A tyrosine in a loop of the target, a C-type lectin domain-containing protein, was the most distinctive residue of this site, with side chains from two helices of a 68-residue minibinder gathered around it. All structures, and every verdict on whether an edit strengthened, weakened or preserved binding, were computed rather than measured.

Target sequence: MPSTGIQAYGFNFIGSCTQQGFYISYDGRMCFKYFYSSTPLPKETVLANCQQYGAELLLLDTPQRRNYFLQTRTQSEANGHVGLSDIQEEGAWVWDNGCPLDGNTTMNMFDNEDDRYGCPAANCVAAVTQTGTLIFEDFCCDSIKHWYCAIHF

Starting binder: MSILDIPDAAERRRFLLEKIDAIAAAGGQDFMPIAREVLAQFDAKPQDERTLRHAGYQLDRQLEEVRQ

Predicted structure:
């Protein structure tokens, strides 16, 4: 299973990543970009915005992806929404690729205030890295101002 | 030494090119397309802190990988 699997396929797509201003990981397995809106947006609109780049919300479902993210972001880009939600079943956090949060993440990564923004449940998630550690904070899905789009290989 | 410690853009670029040369010399030819895109991204924004951190870090990781 070779480190050489990142060749010609990834090269053409890699050029598209960087031309769109996305930052690519050292092995070509992921690229991502920070976005901001002055107007709060619903998740559906945020997803559509990512899709214009051939992207989705950032997945931090594996230690490798979390490491890529922590290595390539700046501290000023810490508080962006990612592709983690419990929209389908309250309390059952699932990445947008279907991967459950269980077993792959340090458990105290959540700030668990369900009523922070006046919605019945905060079903969307922001990644926060203010202390050099990755923390997930739940937020209402209709008030997104900061997010990460990513292309996962 | 961090690329952030180098104030001159031309010296920053030379610093990155030295890393790319070292990766190639160590047998990391498969990394060259990605390394060149990293350099191109630096060339587009040679003063941007995010771009500088990314460039230095990704090339260092490639060098680590090929030496293992």
């Amino acid at each position: 299973m070779p480190s050489t699997g990142i060749q010609a396929y990834g090269f053409n797509f890699i050029g598209s990543c960087t031309q769109q201003g996305f930052y690519i990981s050292y092995d070509g397995r992921m690229c991502f970009k920070y976005f901001y809106s002055s107007t709060p947006l619903p998740k559906e609109t945020v997803l559509a915005n990512c899709q214009q780049y051939g992207a989705e919300l950032l997945l931090l479902d594996t230690p490798q992806r979390r490491n890529y993210f922590l290595q390539t972001r700046t501290q000023s880009e810490a508080n962006g929404h990612v592709g983690l939600s419990d929209i389908q079943e309250e309390g059952a956090w699932v990445w947008d690729n279907g991967c459950p949060l269980d077993g792959n993440t340090t458990m105290n990564m959540f700030d668990n205030e369900d009523d922070r923004y006046g919605c019945p449940a905060a079903n969307c998630v922001a990644a926060v890295t203010q202390t050099g550690t990755l923390i997930f904070e739940d937020f209402c899905c209709d008030s997104i101002k900061h997010w990460y789009c990513a292309i996962h290989f | 030494m961090s690329i952030l410690d180098i104030p001159d853009a031309a010296e920053r670029r030379r610093f990155l090119l030295e890393k790319i040369d070292a990766i190639a010399a160590a047998g990391g030819q498969d990394f060259m397309p990605i390394a060149r895109e990293v350099l191109a991204q630096f060339d587009a924004k040679p003063q941007d802190e995010r771009t500088l951190r990314h460039a230095g870090y990704q090339l260092d990781r490639q060098l680590e990988e090929v030496r293992q």

That tyrosine was target Y26. The binder's helix 2 also lay against target I14 and T18, while helix 3 reached target Y23, Q71 and E77. Each step edited the template, meaning the best design up to that point.

## Step 1: Positions 30 and 65

For the D30→V/E65→Y variant, predicted affinity fell far below that of the template. Binder D30, in helix 2, had only grazed target T4 and I6, while E65, in helix 3, had rested against target Y26. With both acids replaced by more hydrophobic groups, no reliable complex emerged to show which edit was responsible. Neither was kept.

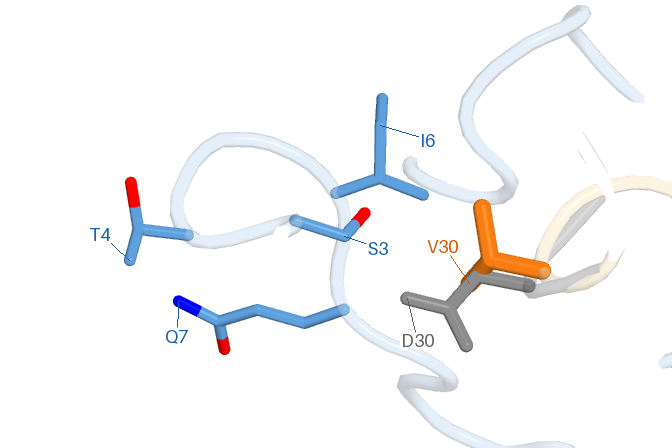
The D30→V edit, with the old side chain in gray, the new one in orange and target S3, T4, I6 and Q7 in blue. In every panel, a dashed line is a polar contact in that particular model; the description keeps to bonds found in a majority of the models.

## Step 2: Positions 50 and 58

In silico, R50→N/Q58→F lowered affinity sharply, and the pair was dropped. In helix 3, binder R50 had lain against target Y23, F32 and T74, hydrogen-bonded to the T72 backbone and formed a salt bridge with E77. Binder Q58 had hydrogen-bonded to the backbone of target Y26. The variant could not be placed with confidence. Asparagine lacks arginine's reach and charge, and phenylalanine is bulky and nonpolar, so either could have contributed.

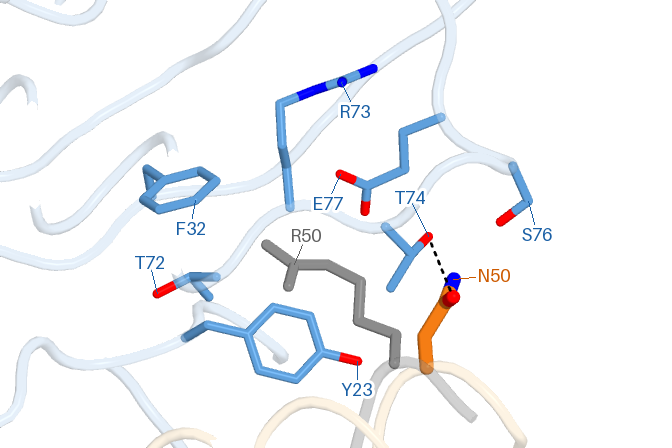
The R50→N edit among target Y23, F32, T72, T74 and E77.

## Step 3: Positions 34 and 37

For the binder carrying I34→R/E37→A, modelled association was strongly disfavored, and the template stood. In helix 2, binder I34 had nestled among target I6, I14 and Y26 to G28, while binder E37 had touched target I14 and hydrogen-bonded to T18. No dependable pose remained. Putting a charged arginine into that partly hydrophobic patch was a plausible cause, though the hydrogen-bonding acid was removed too.

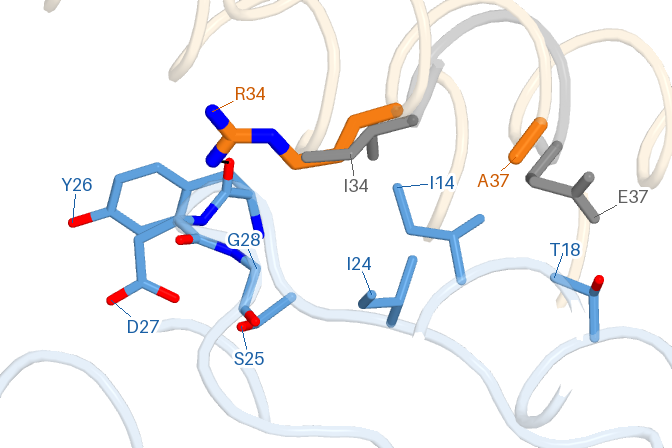
The I34→R/E37→A edits near target I14, T18, Y26, D27 and G28.

## Step 4: Positions 51 and 54

Predicted affinity after T51→Y/H54→L was reduced, so neither helix 3 edit was retained. Binder Y51 leaned on target Y23, to which threonine had hydrogen-bonded. Binder L54 touched target Y23 and T72 but could not reproduce histidine's hydrogen bond to the I24 backbone. Binder Q58 picked up that backbone, while R50 lost its bond to target T72, and binder F31 and Q41 slipped off target Y26 and Y23, respectively. Nonpolar contact apparently did not repay the polar bonds given up.

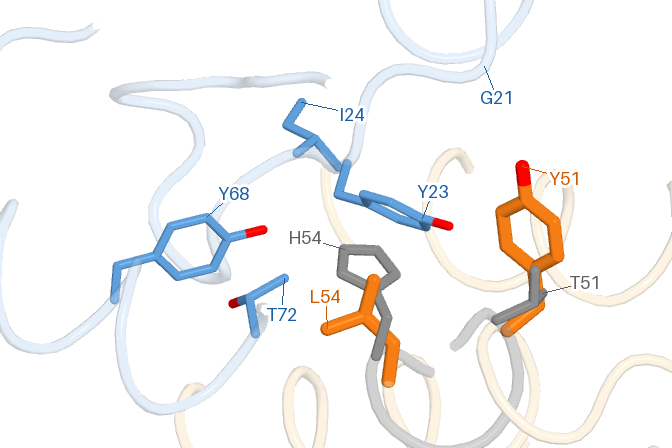
The T51→Y/H54→L edits beside target Y23, I24, Y68 and T72.

## Step 5: Positions 34 and 50

With I34→Q/R50→K in place, the binder was predicted to underperform the template by a wide margin and was set aside. It found no convincing position on the target. Glutamine put a polar amide where isoleucine had met target I6 and I14. Lysine kept the charge that had paired with target E77 but lacked arginine's flat, multiply hydrogen-bonding tip. The two possible costs could not be separated.

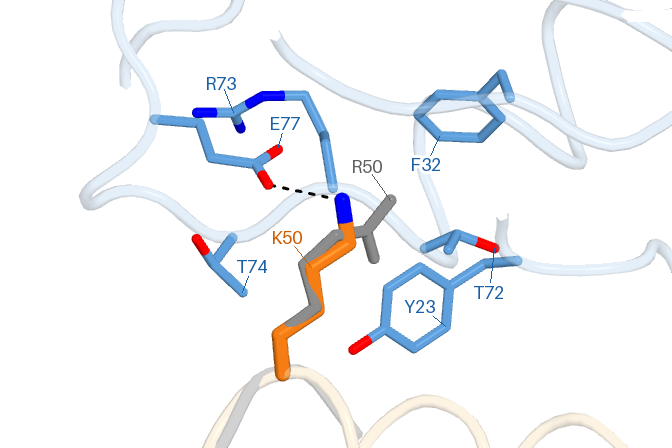
The R50→K edit with target Y23, F32, T72, T74 and E77.

## Step 6: Positions 37 and 62

For the E37→A/Q62→M variant, computed affinity rose, and it became the template. Binder A37 gave up the hydrogen bond to target T18 and only brushed that residue and I14. In helix 3, binder M62 stayed against target Y26 without glutamine's bond to its backbone. Contacts with target F11, D27 and Y23 were also lost elsewhere, so the contacts did not explain the gain. Methionine may have suited the aromatic ring, or removing an acid beside hydrophobic target I14 may have helped. That alanine was tolerated here pointed toward I34→R as the problem in step 3.

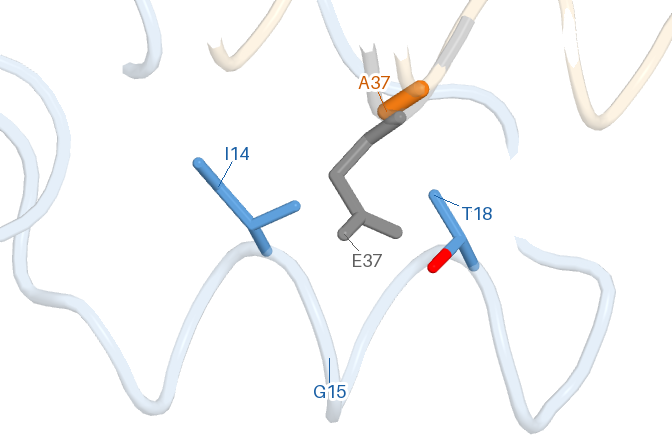
The E37→A edit opposite target I14, G15 and T18.

## Step 7: Positions 45 and 54

In silico, K45→E/H54→N left affinity about the same, and the template was unchanged. Binder position 45, in a loop, made no lasting target contact with either charge. Binder N54 no longer packed against target I24 and Y68, but it preserved histidine's contact with Y23 and its hydrogen bonds to Y68 and the I24 backbone. Set beside the leucine of step 4, this suggested that hydrogen bonding mattered more here than the ring itself.

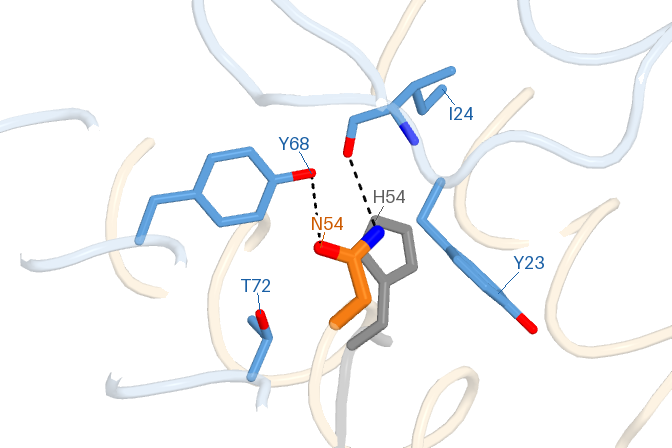
The H54→N edit amid target Y23, I24, Y68 and T72.

## Step 8: Positions 33 and 58

For the binder carrying P33→F/Q58→L, predicted association was heavily disfavored, and both edits were discarded. Binder P33, in helix 2, had scarcely reached target I14. Binder Q58 had contacted target S25, Y26 and Y68 and bonded to the Y26 backbone. The variant gave no trustworthy complex, leaving open whether the large ring, the leucine or both fitted poorly.

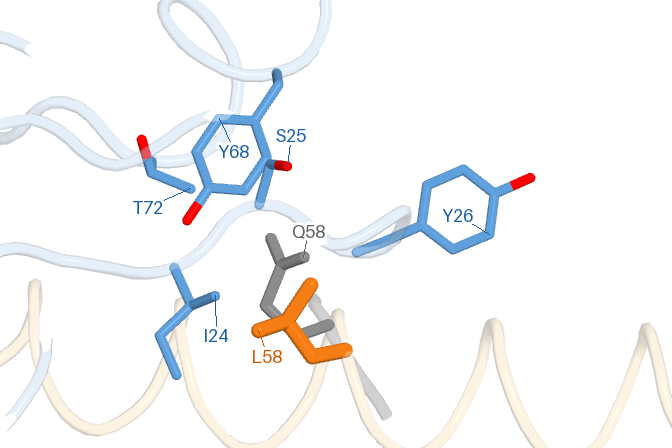
The Q58→L edit next to target I24, S25, Y26 and Y68.

## Step 9: Positions 26 and 33

Modelled affinity after A26→G/P33→E improved, and both edits entered the template. Binder position 26, in helix 1, had no steady contact before or after. Binder E33 settled against target I14, and binder Q41 regained target Y23. The longer side chain may have covered the target better than proline, but both edits also increased backbone freedom, so neither could take sole credit.

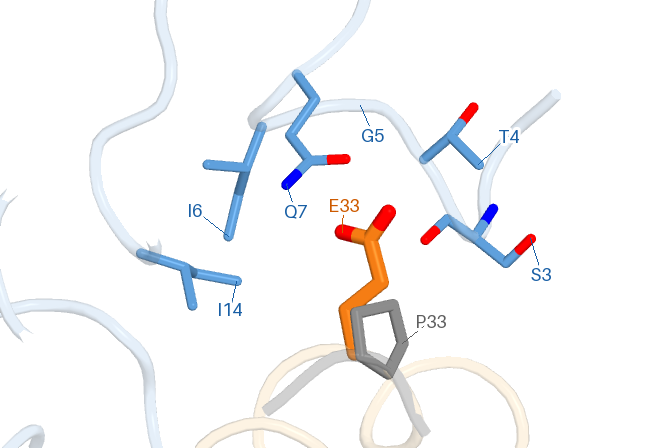
The P33→E edit near target T4, G5, I6, Q7 and I14.

## Step 10: Positions 33 and 48

With E33→Q/D48→E in place, the binder underperformed the template in the predictions and was not kept. Binder Q33 lay against target G10 instead of I14, while the binder's loop residue 48 skimmed target Y23 as either acid. Elsewhere, binder E65 lost a hydrogen bond to target Y26, and binder H54 stopped packing on target I24. These scattered shifts may together have accounted for the decline.

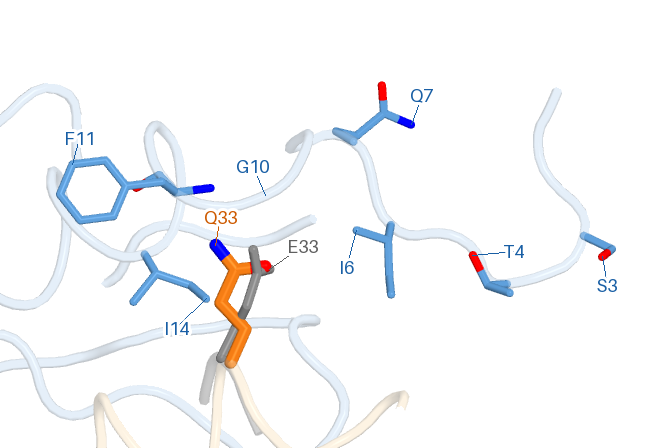
The E33→Q edit with target I6, G10, F11 and I14.

## Step 11: Positions 45 and 53

For the K45→W/R53→T variant, predicted affinity fell steeply, leaving the template as it was. Binder W45 touched target G21, where lysine had grazed target Y23. In helix 3, binder T53 lost arginine's faint contacts with target T72, R73 and T74. Such small changes did not explain so large a drop, although threonine's poor fit to helices might have contributed.

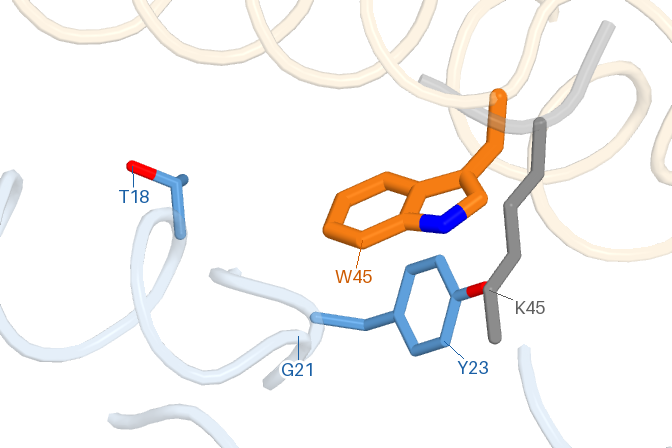
The K45→W edit beside target T18, G21 and Y23.

## Step 12: Positions 57 and 62

In silico, Y57→Q/M62→Q lowered affinity, and the pair was rejected. In helix 3, binder Q57 kept tyrosine's contact with target Q71 and added a hydrogen bond to its backbone. Binder Q62 restored the original bond to the backbone of target Y26. Amides must shed water to form such bonds, and these may have been worth less than the aromatic and nonpolar surfaces they replaced.

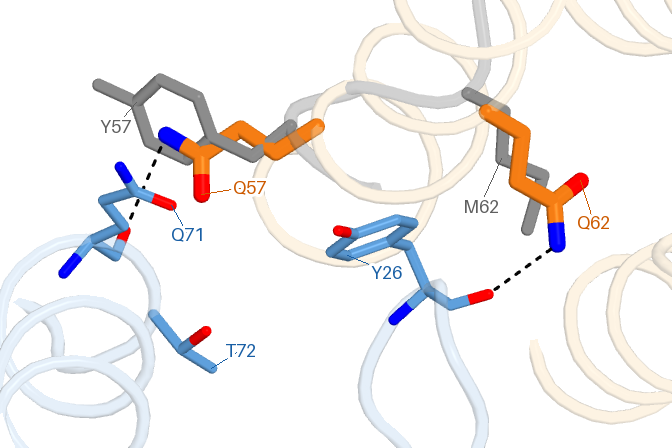
The Y57→Q/M62→Q edits with target Y26, Q71 and T72.

## Step 13: Positions 62 and 65

For the binder carrying M62→I/E65→F, computed association was far less favorable, so the template stayed. Binder M62 and E65 had both lain against target Y26, with E65 also hydrogen-bonding to it. The variant had no well-defined binding mode. Branched isoleucine may have been less able than methionine to adapt to the ring, and phenylalanine could not supply the hydrogen bond. As in step 1, an aromatic residue at binder position 65 accompanied a large loss.

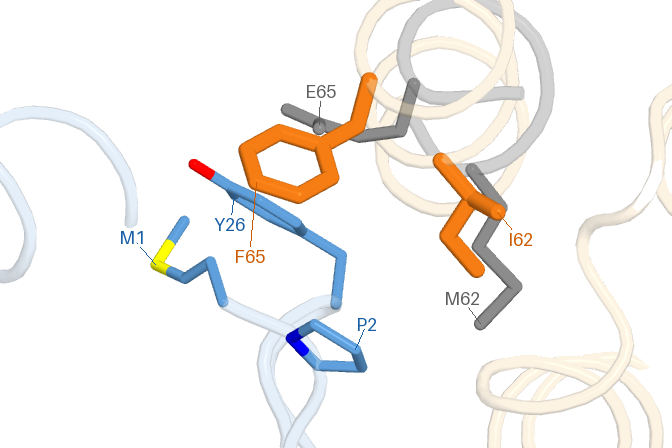
The M62→I/E65→F edits near target M1, P2 and Y26.

## Step 14: Positions 31 and 50

Expected affinity after F31→L/R50→S was greatly reduced, and neither edit was carried forward. Binder F31, in helix 2, had set its ring against target Y26, and binder R50 had contacted target Y23 and T74 while pairing with E77. No credible pose was obtained. Serine could not form that salt bridge, a likely cost, though losing the aromatic ring may also have mattered.

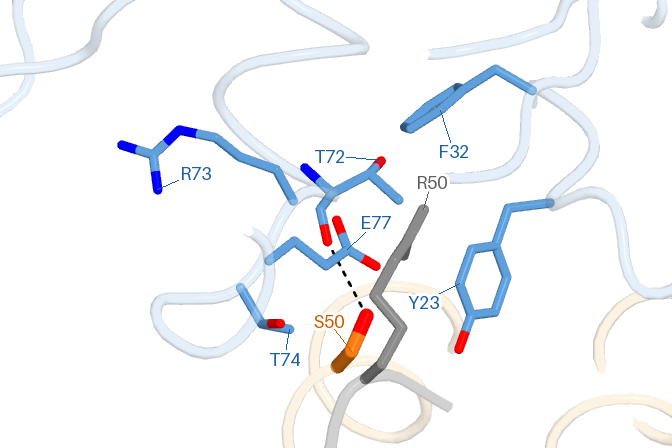
The R50→S edit facing target Y23, F32, T74 and E77.

## Step 15: Positions 18 and 58

With E18→A/Q58→V in place, the binder was predicted to outperform the template and replaced it. Binder position 18, in helix 1, had no steady target contact in either form. Binder V58 still touched target Y26 but gave up the bond to its backbone and the contacts with S25 and Y68. Binder R53 gained target T72, while binder I34 and H54 lost packing on target Y26 and I24, respectively.

The glutamine's hydrogen bond was evidently dispensable. Compact valine may have fitted where leucine and phenylalanine did not, or alanine may have steadied helix 1.

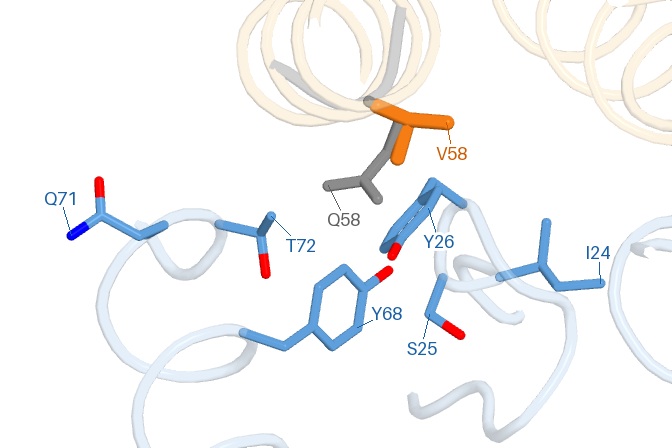
The Q58→V edit alongside target I24, S25, Y26 and Y68.

## Step 16: Positions 37 and 38

For the A37→M/V38→L variant, modelled affinity fell, and both helix 2 edits were dropped. Binder M37 spread over target F11, I14, G15 and T18, and binder L38 just reached target I24, whereas valine had made no stable contact. Binder E33, however, lost target I14. The added bulk may have crowded this face of the helix despite touching more of the target.

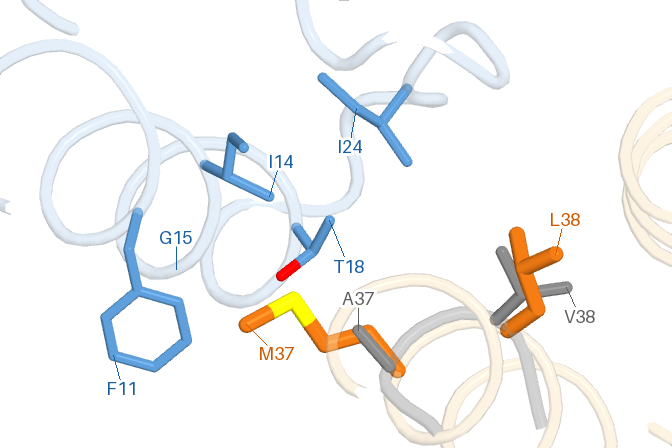
The A37→M/V38→L edits opposite target F11, I14, G15, T18 and I24.

## Step 17: Positions 57 and 65

In silico, Y57→R/E65→V weakened binding, and the template was retained. Binder Y57 had hydrogen-bonded to target N67 and rested on Y68, Q71 and T72, whereas arginine engaged only Q71, bonding to its backbone. Binder V65 touched target Y26 without glutamate's hydrogen bond. Binder E49 lost packing on target T74, as did binder R50 and R53 on target T72. Helix 3 seemed less well seated, which new contacts with target N12, I24 and D27 apparently did not offset.

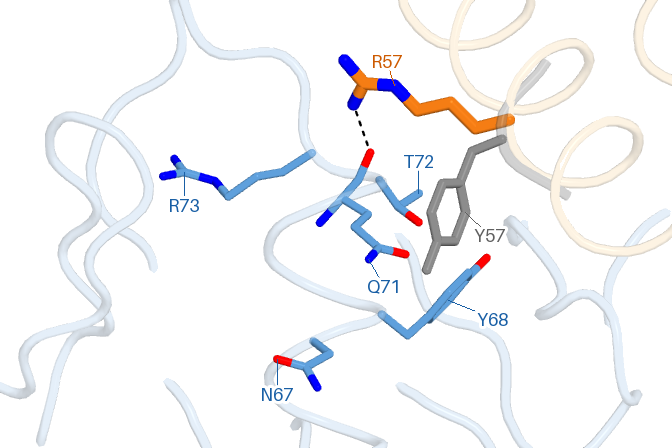
The Y57→R edit beside target N67, Y68, Q71 and T72.

## The resulting design

The best design came from step 15. It carried E18→A/A26→G/P33→E/E37→A/Q58→V/Q62→M and was predicted to bind far better than the starting binder.

Final binder: MSILDIPDAAERRRFLLAKIDAIAAGGGQDFMEIARAVLAQFDAKPQDERTLRHAGYVLDRMLEEVRQ

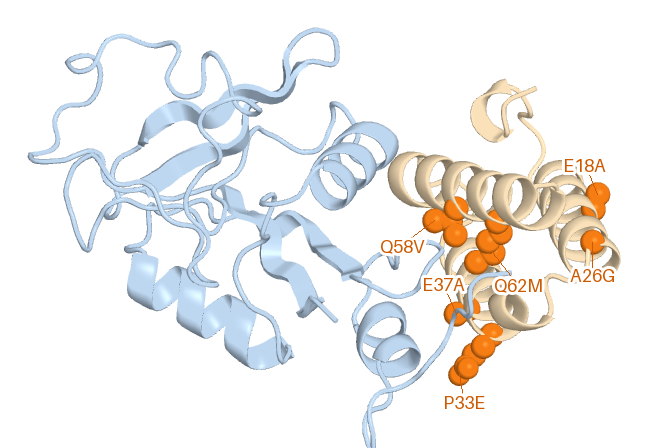
The whole final complex, with the target in pale blue, the binder in pale orange and the side chains that differ from the start as orange spheres.

Because edits always came in pairs, the preferences at single positions remained inferences. Around target Y26, the predictions favored a largely nonpolar collar of binder F31, a compact V58 and a flexible M62, with hydrogen bonds from R61 and E65. Around target Y23, they favored polar binder residues: Q41, T51, a histidine or asparagine at 54 to bond with target I24 and Y68, and an arginine at 50 to reach target E77. Binder Q41 and R61 were never varied. The preferred designs also kept a tyrosine at binder position 57 against target N67, Y68, Q71 and T72, and met target I14 with a hydrophobic I34, flanked by glutamate at 33 and a small residue at 37.

The predictions went strongly against every variant that replaced binder R50, made position 34 polar or charged, put leucine or phenylalanine at 58, or put an aromatic ring at 65, and against K45→W/R53→T. Extra bulk at 37 and 38, and glutamines at 57 and 62, were also disfavored despite the contacts they added.